# Reviewing a minibinder for the Paraferrimonas UPF0225 protein

The starting design is an 89-residue helical minibinder aimed at the UPF0225 protein from Paraferrimonas, whose sequence here may be a single domain. All structures and binding effects below are computed, and however plausible, none has been measured.

Target: MSSACYCNSQLAYQDCCQPKHRDPATADTPEALMRSRFSAFCRRDSEYLIATHKHLQVPSAEELQQVFEHTQWLGLEIVSSAQDSDSTGWVEFKAWFKDSDSGKVDAIWEVSQFVRHNQQWYYTQGQQRKVNLPSRNEPCVCFSGKKFKKCCGA

Starting design: DKEEREVKKLLFIAVYKFNIVKRIVEELDDKGKLNIEERVLFKVFKRKLQRIIRKAKKGGDPKDLIKQAKKFLKFLKEFMELVIRQLRQ

Modelled complex:
């Protein structure tokens, strides 16, 4: 029996991401593709990651090996997702990992963009989730009662 | 003493080049051009540099620090070339 899927879907790997690893076209939503790509990071499957990445610069096998060597992936949290059109969508997620050198836990918190081409979804790039800071004269996020520019924004 | 000066020289270069990379990465992120692999590698570089600096401040073995700094600079050079090419696209 296969174990639980790496992507924290609560399904067995064989019923969740494994079909996508065999045929990426079976990932019929941006979220399904994101889950399958996270599982591929866990499995160190560079071929799948390269094959499902489209746009500006696809990482090389050497770059992916460096990612694999320096990370221990811990889990995936899907915050939200949407399909904006028949051919575009996005996923907001936190991908938790442990830095292999330091042992410290960290996360990638990103809104990732996806495109569909020839009935297959691809990851393109993402934008880090950005905390909108208060305007300079708005109250500080620390609840000090001070203006942002005179407290945490100084 | 000679080895300690070499550590300081290498760490100055490492911080300088890391800050260049940081600015490029921030620009790529602002333009929506940064991918997951690049985010992970940048975090790795930041932690490696911070660790080397901490060991140097605690009086770590200068020969070991020189080796770590040189390895860091070689790895950082490869990453810097990648992100510069991506910025130009």
């Amino acid at each position: 029996m296969s174990s639980a899927c790496y992507c924290n879907s609560q399904l067995a790997y064989q019923d969740c991401c494994q079909p996508k690893h065999r045929d990426p076209a079976t990932a019929d939503t941006p979220e399904a593709l994101m889950r399958s790509r996270f599982s591929a990071f866990c499995r160190r499957d560079s071929e799948y990651l390269i094959a499902t990445h489209k746009h500006l610069q696809v990482p090389s096998a050497e770059e992916l090996q460096q990612v694999f060597e320096h990370t221990q992936w811990l889990g995936l949290e899907i915050v939200s997702s949407a399909q904006d059109s028949d051919s575009t969508g996005w996923v907001e997620f936190k991908a938790w990992f442990k830095d292999s050198d330091s042992g410290k836990v960290d996360a990638i918190w990103e809104v990732s963009q996806f495109v569909r081409h020839n009935q297959q979804w691809y990851y393109t790039q993402g934008q880090q989730r950005k905390v909108n800071l208060p305007s300079r004269n708005e109250p500080c996020v620390c609840f000090s009662g001070k203006k942002f520019k005179k407290c945490c924004g100084a | 003493d000679k080895e300690e000066r070499e550590v300081k020289k290498l760490l100055f270069i490492a911080v300088y080049k890391f800050n260049i990379v940081k600015r490029i990465v921030e620009e790529l992120d602002d333009k929506g051009k940064l991918n997951i692999e690049e985010r992970v590698l940048f975090k790795v570089f930041k932690r490696k540099l911070q660790r080397i600096i901490r060991k140097a401040k605690k009086g770590g073995d200068p020969k070991d620090l020189i080796k770590q700094a040189k390895k860091f600079l070689k790895f950082l050079k490869e990453f810097m070339e990648l992100v510069i090419r991506q910025l130009r696209q």

The binder lays its second helix across the target's helices and strands. At one end, binder Ile36 and Val40 meet a hydrophobic patch that includes target Phe93, Trp73, Ile108 and Tyr123. Farther along, binder Lys43, Arg47 and Lys48 face the target's Asp99, Asp101 and Asp106. The loop before this helix runs beside target Gly126, and the third helix rests near target Gln57, Glu63 and Gln66.

## Design 1: G32K + K43E + R47D

Binder Gly32, in the loop, only grazes target Gln125 and Gly126. On the second helix, Lys43 lies against target Phe97 and Ile108 and forms a salt bridge with Asp106, while Arg47 pairs with both Asp99 and Asp106.

By the model, this variant is far less likely to bind than the starting design, which is retained. It cannot be placed reliably on the target. Putting acids opposite the aspartates probably turns attraction into repulsion, although the three mutations cannot be judged separately.

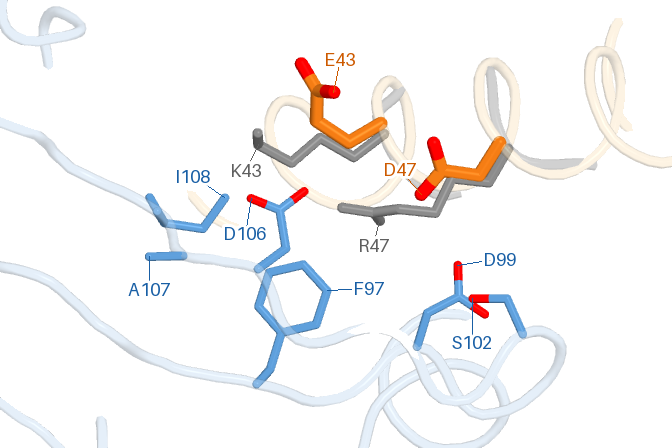
K43E and R47D are laid onto the earlier pose near target Phe97, Asp99 and Asp106, with old side chains gray, new ones orange and target residues blue. Here and below, any dashes link polar atoms that lie close in one sampled model; the text goes by what most predictions agree on, which may be fewer bonds.

## Design 2: I36F + R39E + K48R

All three positions are on the binder's second helix. Ile36 touches target Phe93 and Tyr123. Arg39 lies along target Ile108 and Gln127, forms a salt bridge with Glu110 and hydrogen-bonds to Gly126 and Gln128. Lys48 pairs with target Asp101.

The model finds this combination more likely to bind, and it becomes the best design so far. Phe36 keeps the old contacts and extends to target Phe41, Trp73, Ala95 and Ile108. Glu39 gives up the arginine's salt bridge and hydrogen bonds but still rests on Ile108 and Gln128. Arg48 holds Asp101 and adds a hydrogen bond to target His70. Fuller packing of an aromatic pocket is a plausible explanation, but no single mutation can be credited.

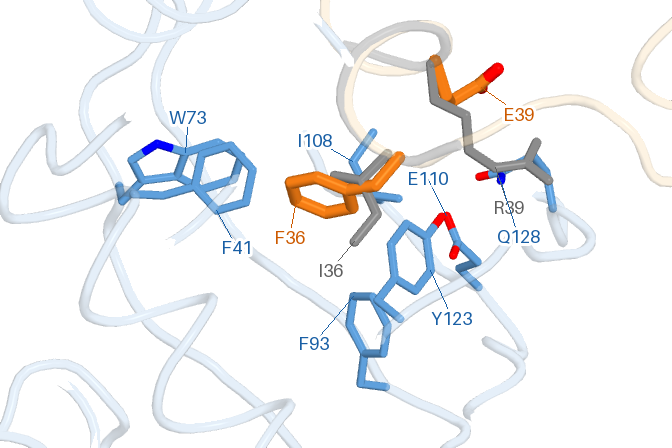
I36F and R39E are shown with target Phe41, Trp73, Phe93, Ile108, Glu110, Tyr123 and Gln128.

## Design 3: L34N

In the best design so far, binder loop residue Leu34 leans on target Gln128 and no longer makes its original backbone hydrogen bond with Gly126.

Asparagine makes binding more likely in the model and is carried forward. The backbone bond with Gly126 returns, and binder Phe36 gains one from its backbone to target Glu110, while binder Gly32 loses one to Gln125. Since the new bonds use the binder's main chain, the benefit may come from how the loop settles against the target.

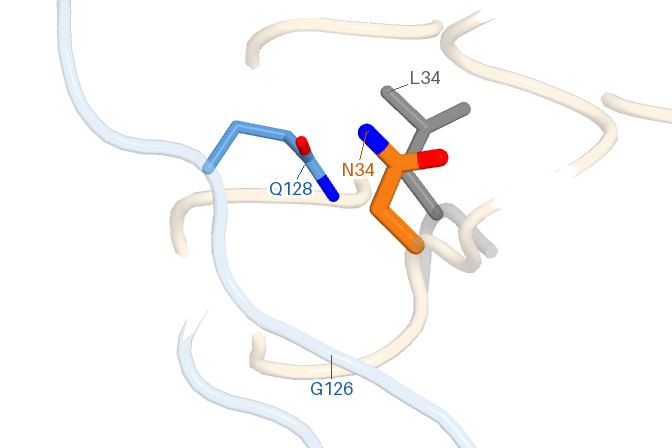
L34N is shown beside target Gly126 and Gln128.

## Design 4: E78M

Binder Glu78 sits on the third helix, near an acidic stretch of the target, without making any lasting contact.

The modelled likelihood of binding is about the same, so Glu78 stays. Met78 lies against target Glu62 and Glu63, and binder Arg85 reaches Gln57, while binder Asn35 loses touch with His53. Removing an acid here looks sensible, but a hydrophobic side chain may gain little from resting on charged ones.

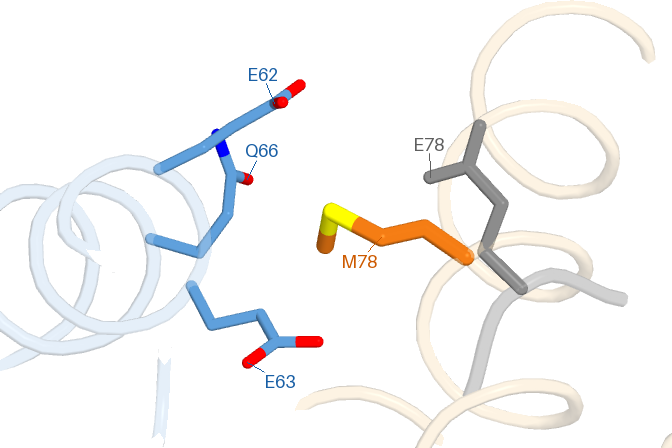
E78M is shown with target Glu62, Glu63 and Gln66.

## Design 5: L41M

Binder Leu41, on the second helix, packs against target Gln66 and Val67.

With methionine the design is neither more nor less likely to bind, by the model, and leucine is kept. Met41 touches the same residues, suggesting that this surface accepts either a branched or an unbranched hydrophobic side chain of about this size.

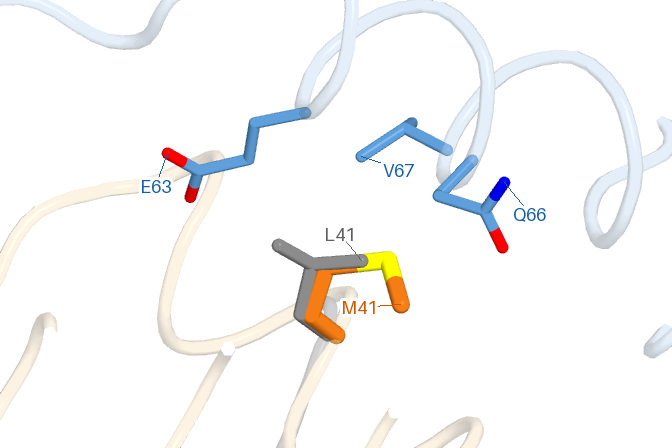
L41M is shown against target Glu63, Gln66 and Val67.

## Design 6: D30N

Binder Asp30, at the end of the first helix, just brushes target Gln127.

The prediction hardly moves, and the mutation is dropped. Asn30 has no persistent partner on the target, so the charge at this peripheral position seems to matter little.

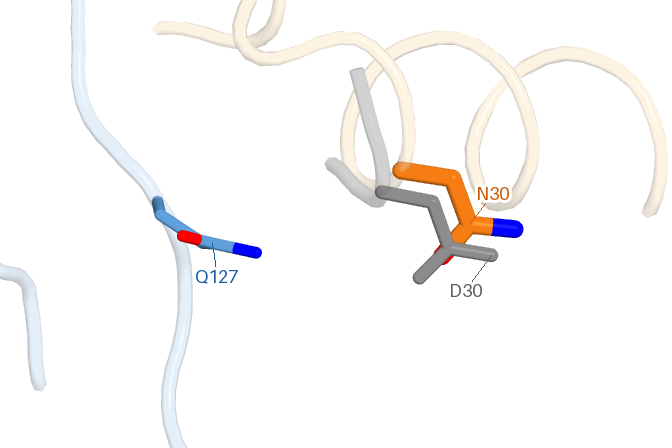
D30N is shown near target Gln127.

## Design 7: F36Y

Binder Phe36 occupies the pocket lined by target Phe41, Trp73, Phe93, Ala95, Ile108 and Tyr123. Tyrosine adds a hydroxyl to the tip of its ring.

The model rates this design much less likely to bind, and phenylalanine remains. Tyr36 keeps the backbone hydrogen bonds to target Glu110 and Tyr123, but its contacts shift from Trp73 and Ala95 toward Met34 and Glu110. Elsewhere, binder Arg48 loses its salt bridge with Asp101. The hydroxyl makes no hydrogen bond to the target, so the likely cost is burying a polar group in a pocket that already fits the plain ring.

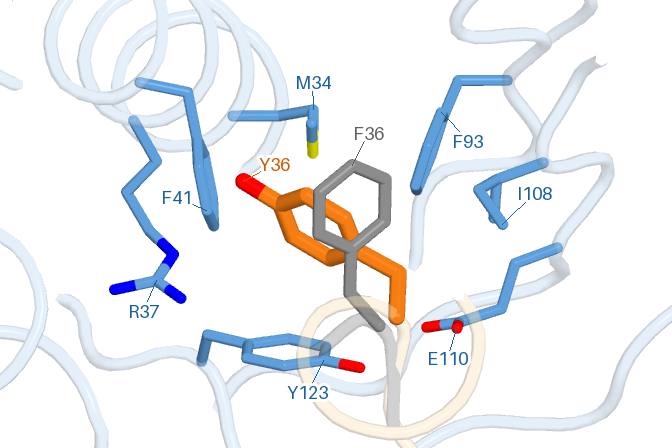
F36Y is shown among target Met34, Arg37, Phe41, Phe93, Ile108, Glu110 and Tyr123.

## Design 8: N34H

Binder Asn34 meets the target through a hydrogen bond between its backbone and that of Gly126.

Histidine leaves the computed chance of binding essentially unchanged, so Asn34 stays. His34 preserves the bond and also touches target Gln128. Both polar residues support the main-chain pairing that leucine had lost, which suggests that this pairing matters more than packing on Gln128.

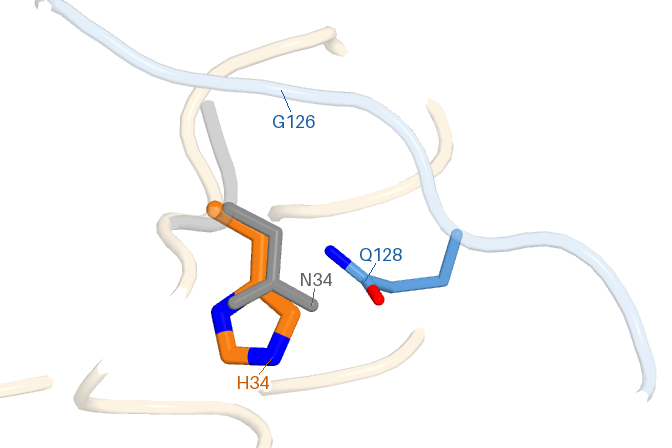
N34H is shown next to target Gly126 and Gln128.

## Design 9: G32N

Binder Gly32 makes only glancing contact with target Gln125.

By the model, the variant is about as likely to bind as the best design so far, and it is set aside. Asn32 merely skims Gln125 and Gln127. The loop apparently has room for a side chain here, but this one finds little to hold.

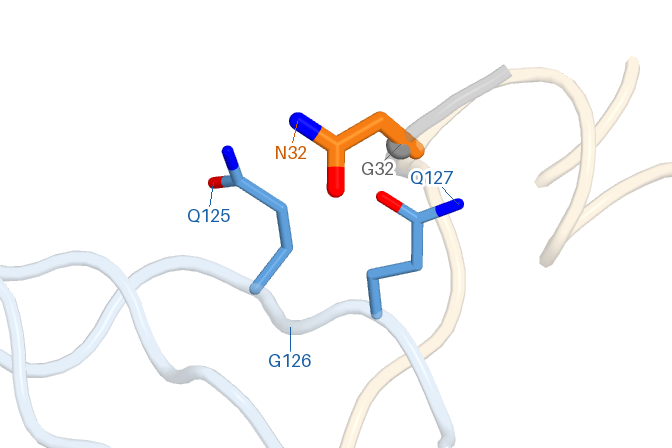
G32N is shown alongside target Gln125, Gly126 and Gln127.

## Design 10: N35S

Binder Asn35, the last loop residue before the second helix, rests on target His53 and Tyr123.

Serine yields a design that the model considers more likely to bind, and it is adopted. Ser35 touches only Tyr123, and His53 now hydrogen-bonds to binder Glu37. Binder Leu41 moves from target Gln66 to Pro59 and Glu63, and binder Arg48 loses its hydrogen bond to His70. The smaller side chain, which commonly caps the start of a helix, may let this end seat more comfortably.

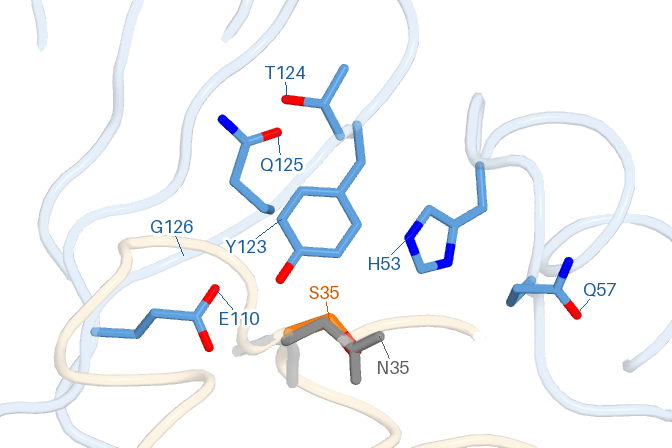
N35S is shown with surrounding target residues including His53, Gln57, Glu110 and Tyr123.

## Design 11: V40A

Binder Val40 sits a helical turn beyond Phe36, in contact with target Val67, Trp73 and Ile108.

Binding becomes more likely with alanine, according to the model, making this the best design so far. Ala40 touches only Val67, so its own packing does not explain the gain. Binder Arg47 now hydrogen-bonds to target Thr71 and the backbone of His70, while both it and Lys43 let go of Asp106. Trimming the valine may allow the helix to settle differently, and alanine also favors helical structure more than valine does.

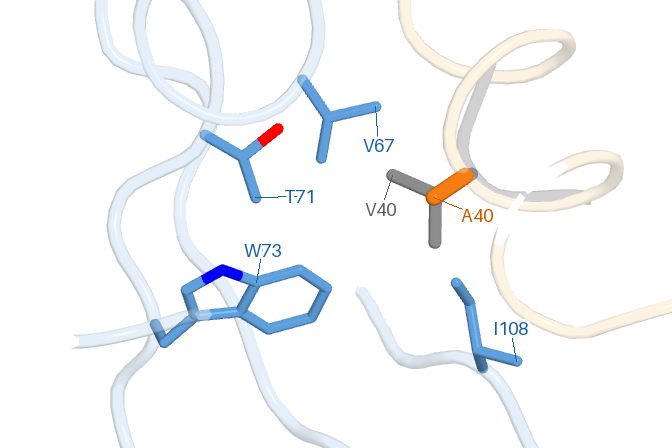
V40A is shown facing target Val67, Thr71, Trp73 and Ile108.

## Design 12: E39Q + F75V + Q86I

Binder Glu39 lies against target Ile108 and Gln128. On the third helix, Phe75 covers target Glu62 and Gln66, while Gln86 touches His55 and hydrogen-bonds to the backbone of Gln57.

Together these mutations make no appreciable difference to predicted binding, and none is kept. Gln39 has the same partners as the glutamate, Val75 retains only Gln66, and Ile86 packs against His55 and Gln57 without the hydrogen bond. These positions may be tolerant, although gains and losses could also be cancelling.

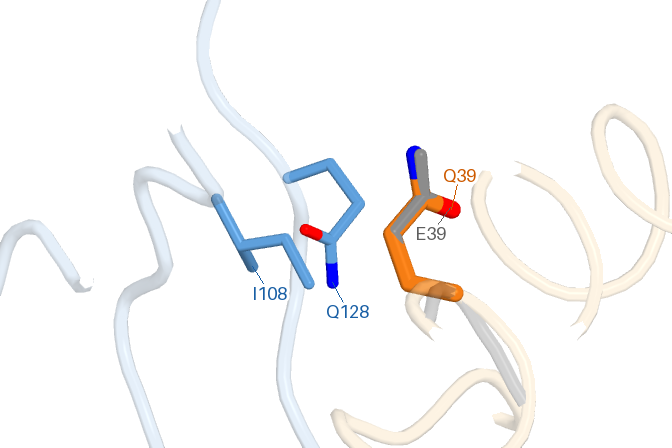
E39Q is shown with target Ile108 and Gln128.

## Design 13: F36K

Binder Phe36 still fills the pocket around target Phe41, Trp73 and Phe93, with its backbone bonded to Glu110 and Tyr123.

Lysine makes the design far less likely to bind in the model, so Phe36 is retained. No dependable bound arrangement emerges. Lysine would give up the ring's broad packing and bring a charge into hydrophobic surroundings, for which nearby target Glu110 apparently cannot compensate. As with tyrosine, the pocket seems to reject a polar tip.

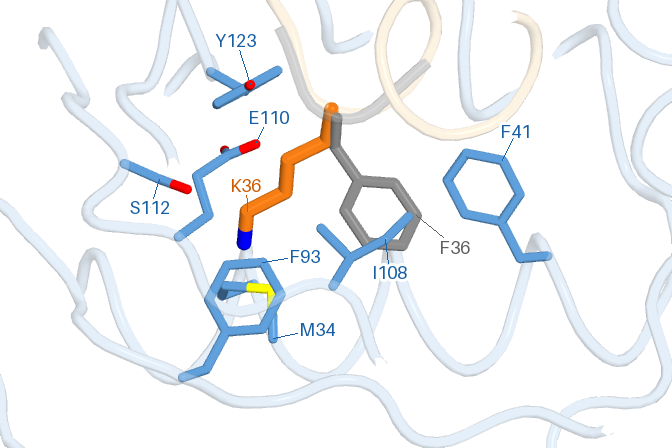
F36K is laid onto the earlier pose among target Met34, Phe41, Phe93, Ile108, Glu110 and Tyr123.

## Design 14: R51H

Binder Arg51, far along the second helix, forms a salt bridge with target Asp101.

The histidine variant is more likely to bind, by the model, and becomes the best design so far. His51 touches Asp101 without a salt bridge, and binder Arg48 takes up that pairing again, leaving a hydrogen bond to target Gln66. Two neighboring arginines may have been competing for one carboxylate.

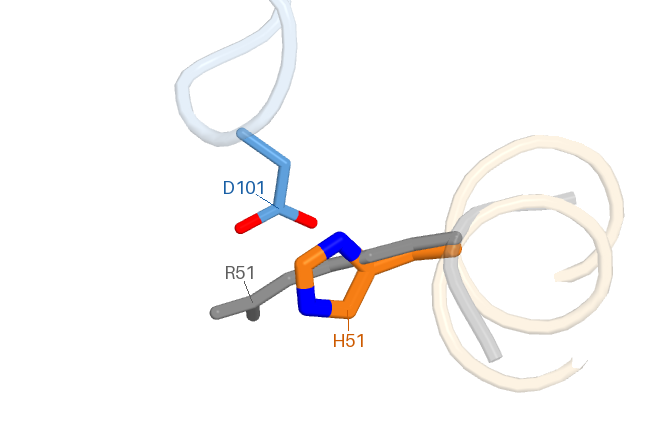
R51H is shown beside target Asp101.

## Design 15: E37D

Binder Glu37 forms a salt bridge with the target's Arg37, hydrogen-bonds to His53 and packs against Phe41, Pro59 and Leu64.

The model sees about the same likelihood of binding with aspartate, and glutamate stays. Asp37 keeps the salt bridge and still touches Phe41, His53 and Pro59, but loses the hydrogen bond and the contact with Leu64. The shared negative charge may count for more than side-chain length.

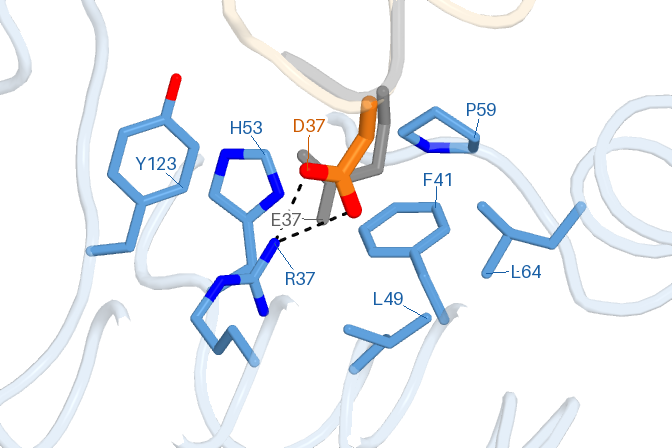
E37D is shown with target Arg37, Phe41, His53, Pro59 and Leu64.

## The final design and what the target favors

Design 14 is the best overall, carrying L34N + N35S + I36F + R39E + V40A + K48R + R51H. By the model, it is far more likely to bind than the starting design, and its interface is predicted with confidence.

Final design: DKEEREVKKLLFIAVYKFNIVKRIVEELDDKGKNSFEEEALFKVFKRRLQHIIRKAKKGGDPKDLIKQAKKFLKFLKEFMELVIRQLRQ

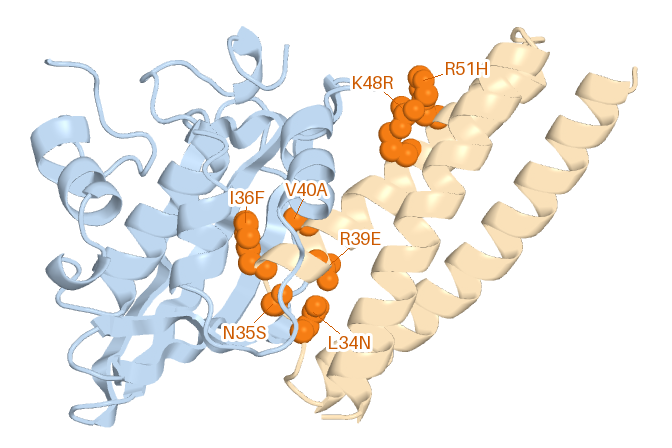
The final complex is shown with the target pale blue, the binder pale orange and the side chains that differ from the start as orange spheres.

Above all, the predictions favor phenylalanine at binder position 36, in the pocket formed by target Phe41, Trp73, Phe93, Ala95, Ile108 and Tyr123. Around it they prefer small residues, Ser35 and Ala40, and a polar residue at 34 whose backbone pairs with target Gly126. Either acid at binder position 37 complements target Arg37, and leucine or methionine at 41 suits target Val67.

Farther along the helix, the favored design keeps binder Lys43 against target Phe97, Arg47 paired with Asp99 and Arg48 with Asp101, with histidine preferred over another arginine at 51. The mutations tried at binder positions 30 and 32 alone, and on the third helix, bring no predicted gain. The things to avoid are a hydroxyl or a charge in the aromatic pocket and, probably, acids at binder positions 43 and 47 opposite the target's aspartates.